# Nanobody mutations against a Bacteroidota lipoprotein

The target is a lipoprotein from Bacteroidota, possibly a single domain of it: MRKKHLLYTVALLLAFSSCHRSLEDRAARECKEYTERKCPTPDVNNTRMDSMVFEPSSRTIHYYHTLLGVADNEKAVTSKKAELRRALGEALKADPGTKGYKDAGFSFRYTYHSEKAPSKVLFDVTYTAKDYQR

The starting nanobody, numbered sequentially along its chain: QVQLVESGGGSVQAGGSLRLSCAASGYTSGIKIMAWFRQAPGKGDERVAVINLGDGSTNYADSVKGRFTISQDNAKNTVYLQMNSLKPEDTALYYCASQISVLGIGGPFNWGQGTQVTVSS

Every structure and outcome here comes from computation, and none from a laboratory measurement.

## Trial 1: Y27W and G104T

Problem: Binder Y27 in CDR1 grazes target E90, and G104 in CDR3 brushes target N45, N46 and A71. Are Y27W and G104T bad news for binding?

Solution: Yes, predicted binding suffers, and no reliable pose emerges. Tryptophan may be too broad or threonine's branch awkward for the loop, but the two cannot be separated.

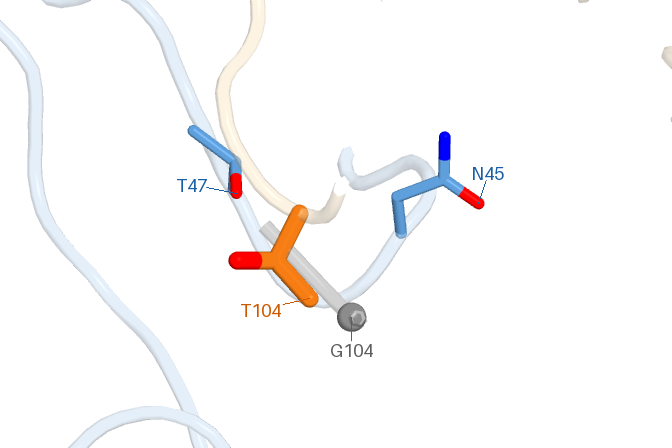
G104T near target N45 and T47, with the old side chain gray, the new one orange and target residues blue. These views use one predicted model apiece and draw its polar contacts as dashes; the discussion ignores those that don't recur across predictions.

## Trial 2: I33W and G104L

Problem: Binder I33 in CDR1 lightly touches target V44, and G104 skims the target's N45 loop. Assume I33W and G104L are introduced. Is binding predicted to drop?

Solution: Yes, it is predicted to drop, with no dependable placement. Both mutations add greasy bulk, and leucine offers the nearby target asparagines no side-chain hydrogen bond.

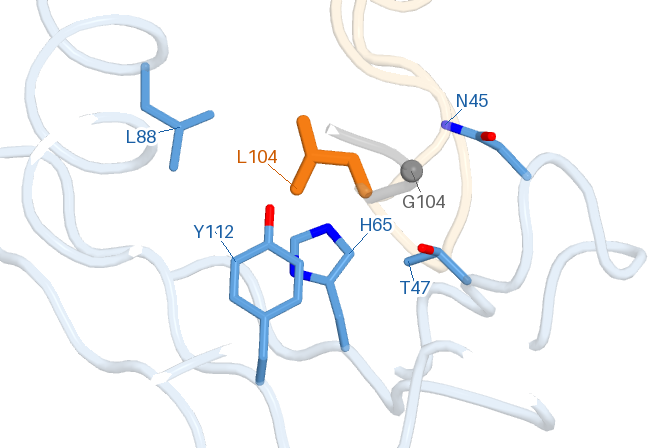
G104L laid onto the earlier pose, with target N45, T47 and Y112.

## Trial 3: G26L and G107P

Problem: Binder G26 in CDR1 has no steady target contact, while G107 in CDR3 grazes target Y112. What happens to binding in the G26L, G107P variant?

Solution: It likely goes down, and the pose is uncertain. Glycine permits backbone angles that other residues resist, so either loop may lose its shape.

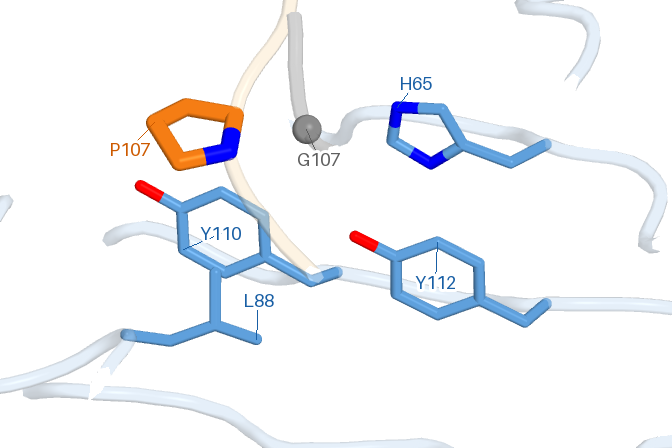
G107P laid onto the earlier pose, with target H65, L88, Y110 and Y112.

## Trial 4: P108E

Problem: Binder P108 in CDR3 rests on target strand residues M49 and Y63. Does P108E spell trouble for binding?

Solution: Yes, modelled binding weakens, leaving no trustworthy pose. A rigid, nonpolar ring probably suits this patch better than a flexible, charged side chain.

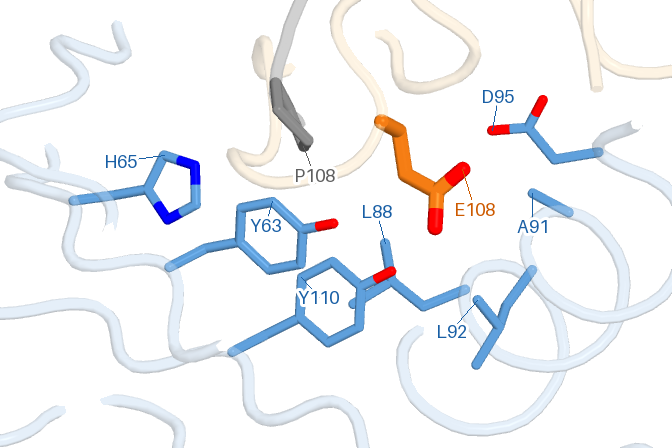
P108E laid onto the earlier pose, with target Y63, H65 and Y110.

## Trial 5: G106R and G107S

Problem: The backbone of binder G106 hydrogen-bonds to target T47 and Y112, and G107 brushes that same tyrosine. With G106R and G107S, is binding predicted to drop?

Solution: Yes, a drop is predicted, and the complex is unresolved. Arginine may not fit where the backbone lies so close, and serine may restrict the turn.

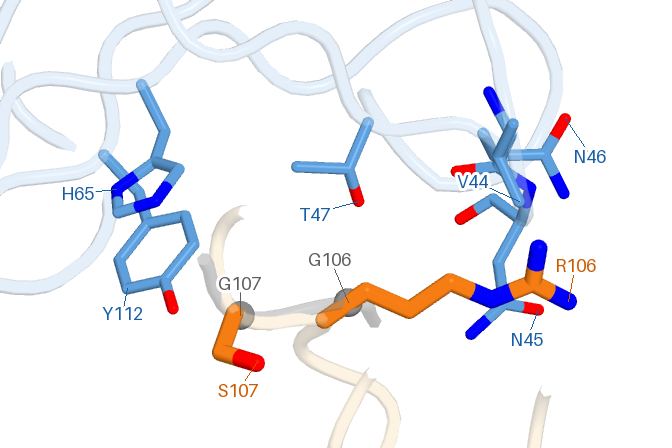
G106R and G107S laid onto the earlier pose, with target N45, T47 and Y112.

## Trial 6: L103G and F109M

Problem: In CDR3, binder L103 leans on target helix residues K80 and E83, and F109 on target V44. What happens to binding with L103G and F109M?

Solution: It likely goes up, and this variant becomes the running best. G103 only grazes target K80, while M109 keeps V44. Binder F37 gains target V44 and I105 gains target V77, though P108 loses target Y63. A more pliable loop may settle better, but neither mutation can be credited alone.

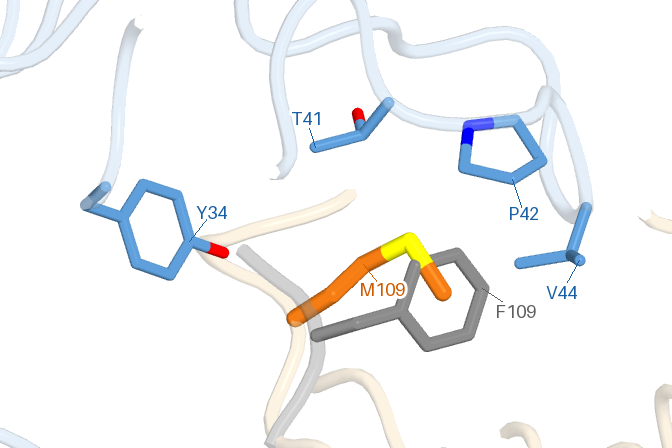
F109M with target Y34, P42 and V44.

## Trial 7: G104H

Problem: Binder G104 makes only glancing contact with target N45, N46, T47 and A71. Is G104H bad news for binding?

Solution: No, good news: predicted binding rises, and H104 joins the running best. It hydrogen-bonds to target N45 and N46, bonds through its backbone to T47, and packs against V70 and A71. Binder G103 adds a backbone bond to target N45, and V102 reaches target K80. A flat, polar ring seems to serve both the asparagines and their nonpolar neighbors, as threonine and leucine may not.

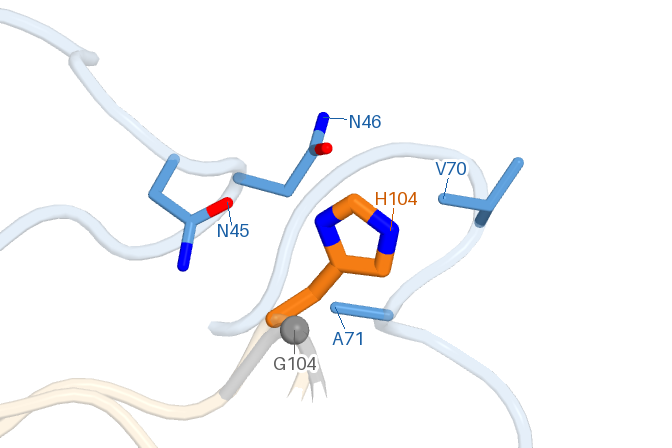
G104H with target N45, N46, V70 and A71.

## Trial 8: V50L and I105R

Problem: Binder V50 in CDR2 touches target V44, and I105 in CDR3 nestles among target L67, V77, L84 and Y112. Given V50L and I105R, is binding predicted to drop?

Solution: Yes, it is predicted to drop sharply, with no credible pose. Burying a charge in that hydrophobic pocket is a plausible cause, though L50 may contribute.

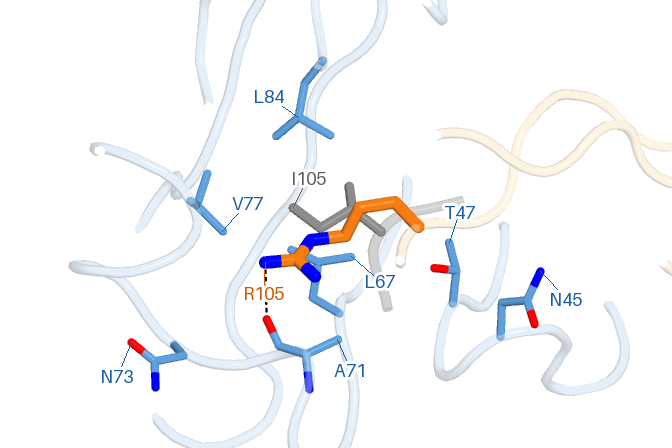
I105R with target L67, V77 and L84.

## Trial 9: H104G and P108H

Problem: Binder H104 bonds to target N45, N46 and T47 and rests on V70 and A71, while P108 now lies on target Y110. What happens to binding with H104G and P108H?

Solution: It likely falls a long way, and the pose becomes unreliable. Glycine surrenders histidine's side-chain bonds. Yet this variant differs from the trial 6 design only by P108H, so losing proline probably matters too.

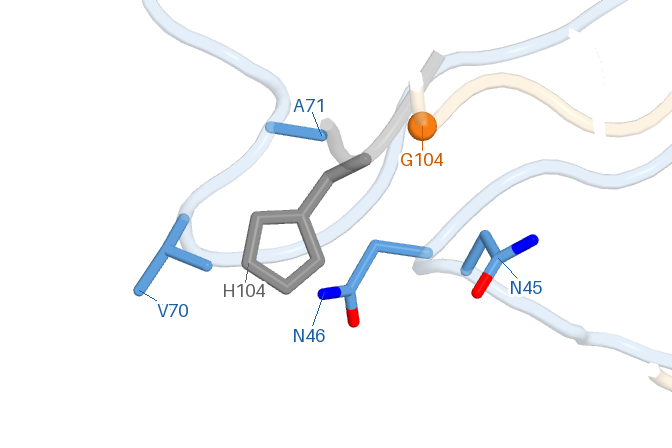
H104G with target N45, N46, V70 and A71.

## Trial 10: Q99F and I105L

Problem: Binder Q99 in CDR3 skims target V44, N45 and T47, and I105 fills the pocket by target L67 and L84. Do Q99F and I105L hurt binding?

Solution: Yes, predicted binding suffers badly, with no settled pose. The pocket may need isoleucine's particular shape, or a ring at 99 may disturb the loop.

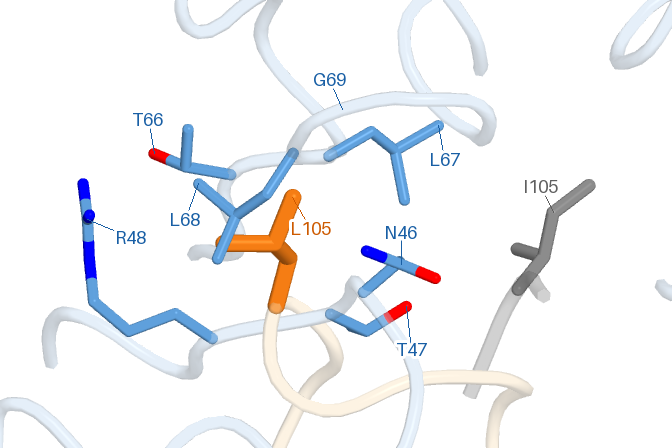
I105L laid onto the earlier pose, with target N46, T47 and L67.

## Trial 11: I33V and V50I

Problem: Binder I33 packs against target V44 and N45, and V50 against V44. Suppose I33V and V50I are made. Is binding predicted to drop?

Solution: Yes, a steep drop is predicted, and the pose shifts. V33 keeps its partners, but I50 moves to target P42. Despite new backbone bonds to target N45 and N46, binder Y27 loses target E90 and A91, and Q1 loses target D95. Small size changes here seem to pull the binder off the target's helix.

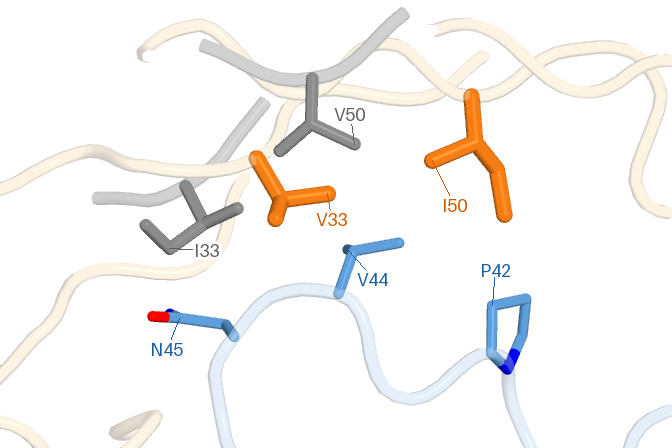
I33V and V50I with target P42, V44 and N45.

## Trial 12: Y27F and G106S

Problem: Binder Y27 lies on target E90, A91 and A94, and G106 bonds through its backbone to target T47 and Y112. What happens to binding with Y27F and G106S?

Solution: It likely goes up, and both mutations enter the running best. F27 keeps the same helix contacts. S106 retains the backbone bonds, packs against target T47 and hydrogen-bonds to target N45, which binder S101 releases. Binder R47, I100 and P108 gain target V44, A87 and H65, respectively. A small hydroxyl plausibly suits this tight, polar spot, although F27 may share the credit.

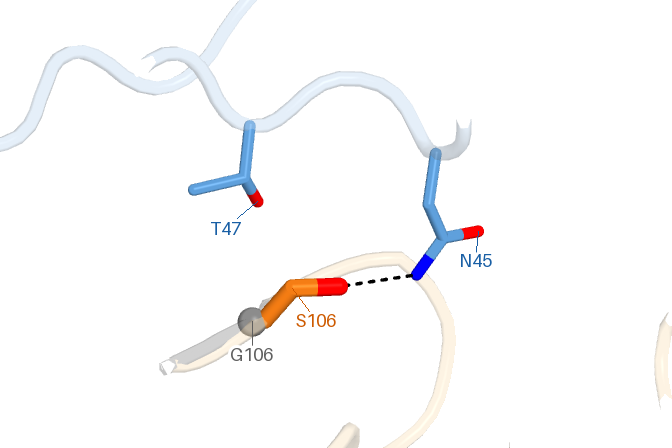
G106S with target N45 and T47.

## Trial 13: V50A and G107V

Problem: Binder V50 meets target V44, and G107 lightly touches target H65, L88 and Y112. Are V50A and G107V bad news for binding?

Solution: Yes, computed binding is far weaker, without a convincing pose. Alanine may leave a gap, and valine may crowd the turn. Like proline and serine at 107, valine is not tested alone.

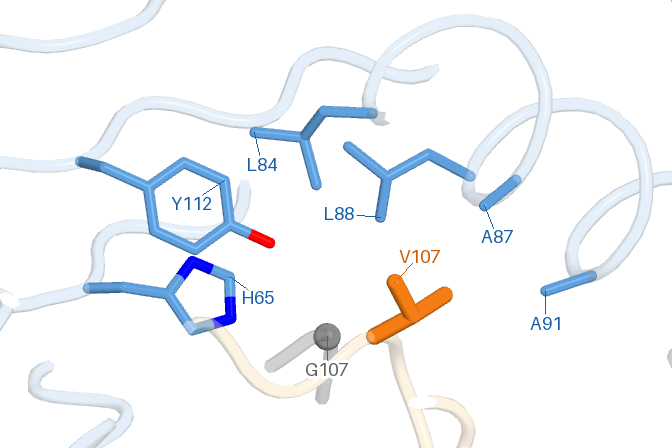
G107V with target H65, L88 and Y112.

## Trial 14: G103L

Problem: The backbone of binder G103 hydrogen-bonds to target N45. Assume G103L restores the starting leucine. Is binding predicted to drop?

Solution: Yes, it is predicted to plunge, and no firm pose remains. The starting design accommodates leucine, so the remodelled loop, with H104 and S106, may now depend on glycine's flexibility.

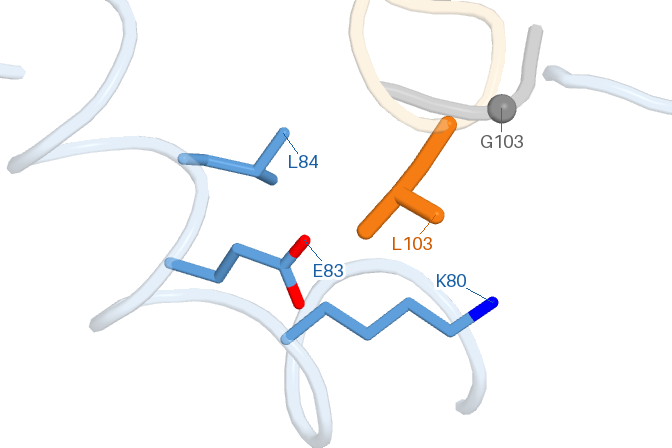
G103L with target K80, E83 and L84.

## Trial 15: Q99H

Problem: Binder Q99 has only faint contact with target V44, N45 and T47. What happens to binding in the Q99H variant?

Solution: It likely goes down a great deal, even though H99 packs against target V44. The contacts do not explain this loss.

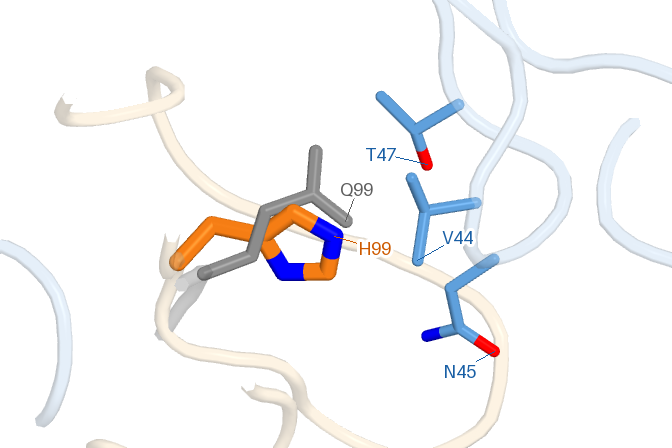
Q99H with target V44, N45 and T47.

## Trial 16: S101L and S106A

Problem: Binder S101 in CDR3 grazes target N45, while S106 bonds to target N45, T47 and Y112. Do S101L and S106A harm binding?

Solution: Yes, predicted binding suffers greatly, and the placement is doubtful. Both mutations remove a hydroxyl beside target N45, probably leaving it short of polar partners.

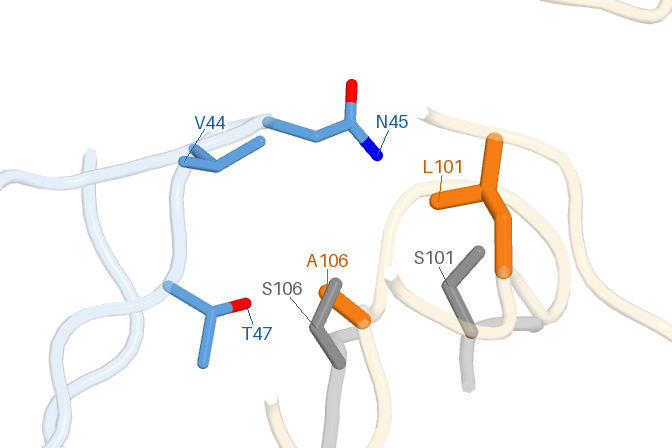
S106A and S101L with target V44, N45 and T47.

## Trial 17: I33Y and M109L

Problem: Binder I33 rests on target V44 and N45. Binder M109 touches target V44 and bonds through its backbone to target Y34. With I33Y and M109L, is binding predicted to drop?

Solution: Yes, a large drop is predicted. Y33 keeps its contacts and, like binder S101, gains a bond to target N45, but H104 loses its own. L109 keeps target V44 without the Y34 bond, and binder R47 and V50 lose V44. The new bonds seem a poor trade for the disrupted ones and the lost packing.

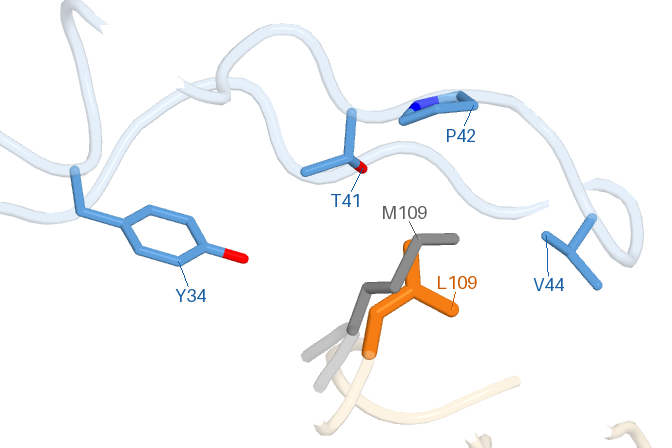
M109L with target Y34, P42 and V44.

## Trial 18: F27W and S106K

Problem: Binder F27 covers target E90, A91 and A94, and S106 sits against target N45, T47 and Y112. What happens to binding with F27W and S106K?

Solution: It likely goes far down, with no reliable pose. Lysine, like arginine, is probably too long for 106, though tryptophan at 27 also appears in a weaker pair in trial 1.

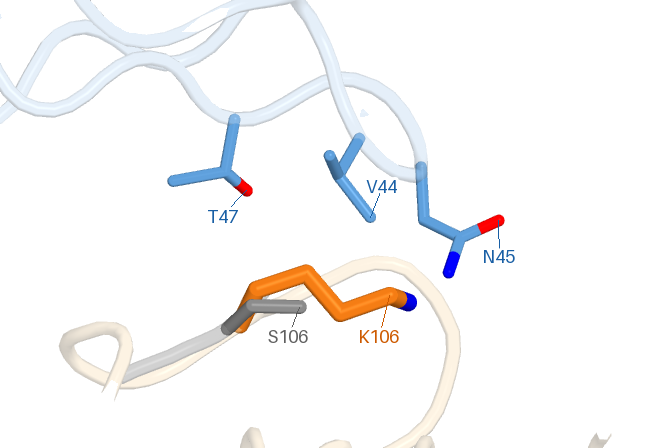
S106K with target V44, N45 and T47.

## The overall best design

The trial 12 design carries Y27F, L103G, G104H, G106S and F109M. It has a confidently modelled interface and is predicted to bind far better than the start: QVQLVESGGGSVQAGGSLRLSCAASGFTSGIKIMAWFRQAPGKGDERVAVINLGDGSTNYADSVKGRFTISQDNAKNTVYLQMNSLKPEDTALYYCASQISVGHISGPMNWGQGTQVTVSS

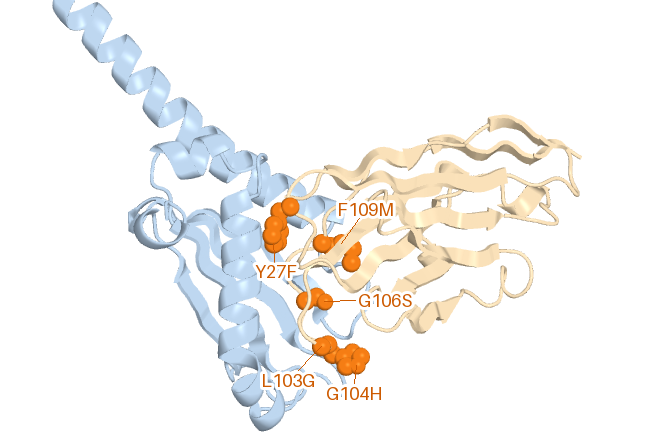
The whole complex, with the target pale blue, the binder pale orange and side chains that differ from the start as orange spheres.

## What this target wants

The predictions favor an interface carried by CDR3. Binder H104 and S106 supply polar partners for the target's N45 to T47 stretch, I105 fills the hydrophobic pocket of target L67, V77, L84 and Y112, and P108 rests on the target's strands. Glycine is favored at binder 103 and appears safest at 107.

Around this core, they favor close nonpolar packing: binder I33, F37, V50 and M109 around target V44, and F27, I100 and V102 along the target's helix. Framework W111 holds target Y34 and K38.

They disfavor glutamate or histidine at binder 108, histidine at 99 and a return to leucine at 103. On the weaker evidence of paired mutations, they also argue against charge at 105, long side chains at 106, tryptophan at 27, and resizing 33 or 50.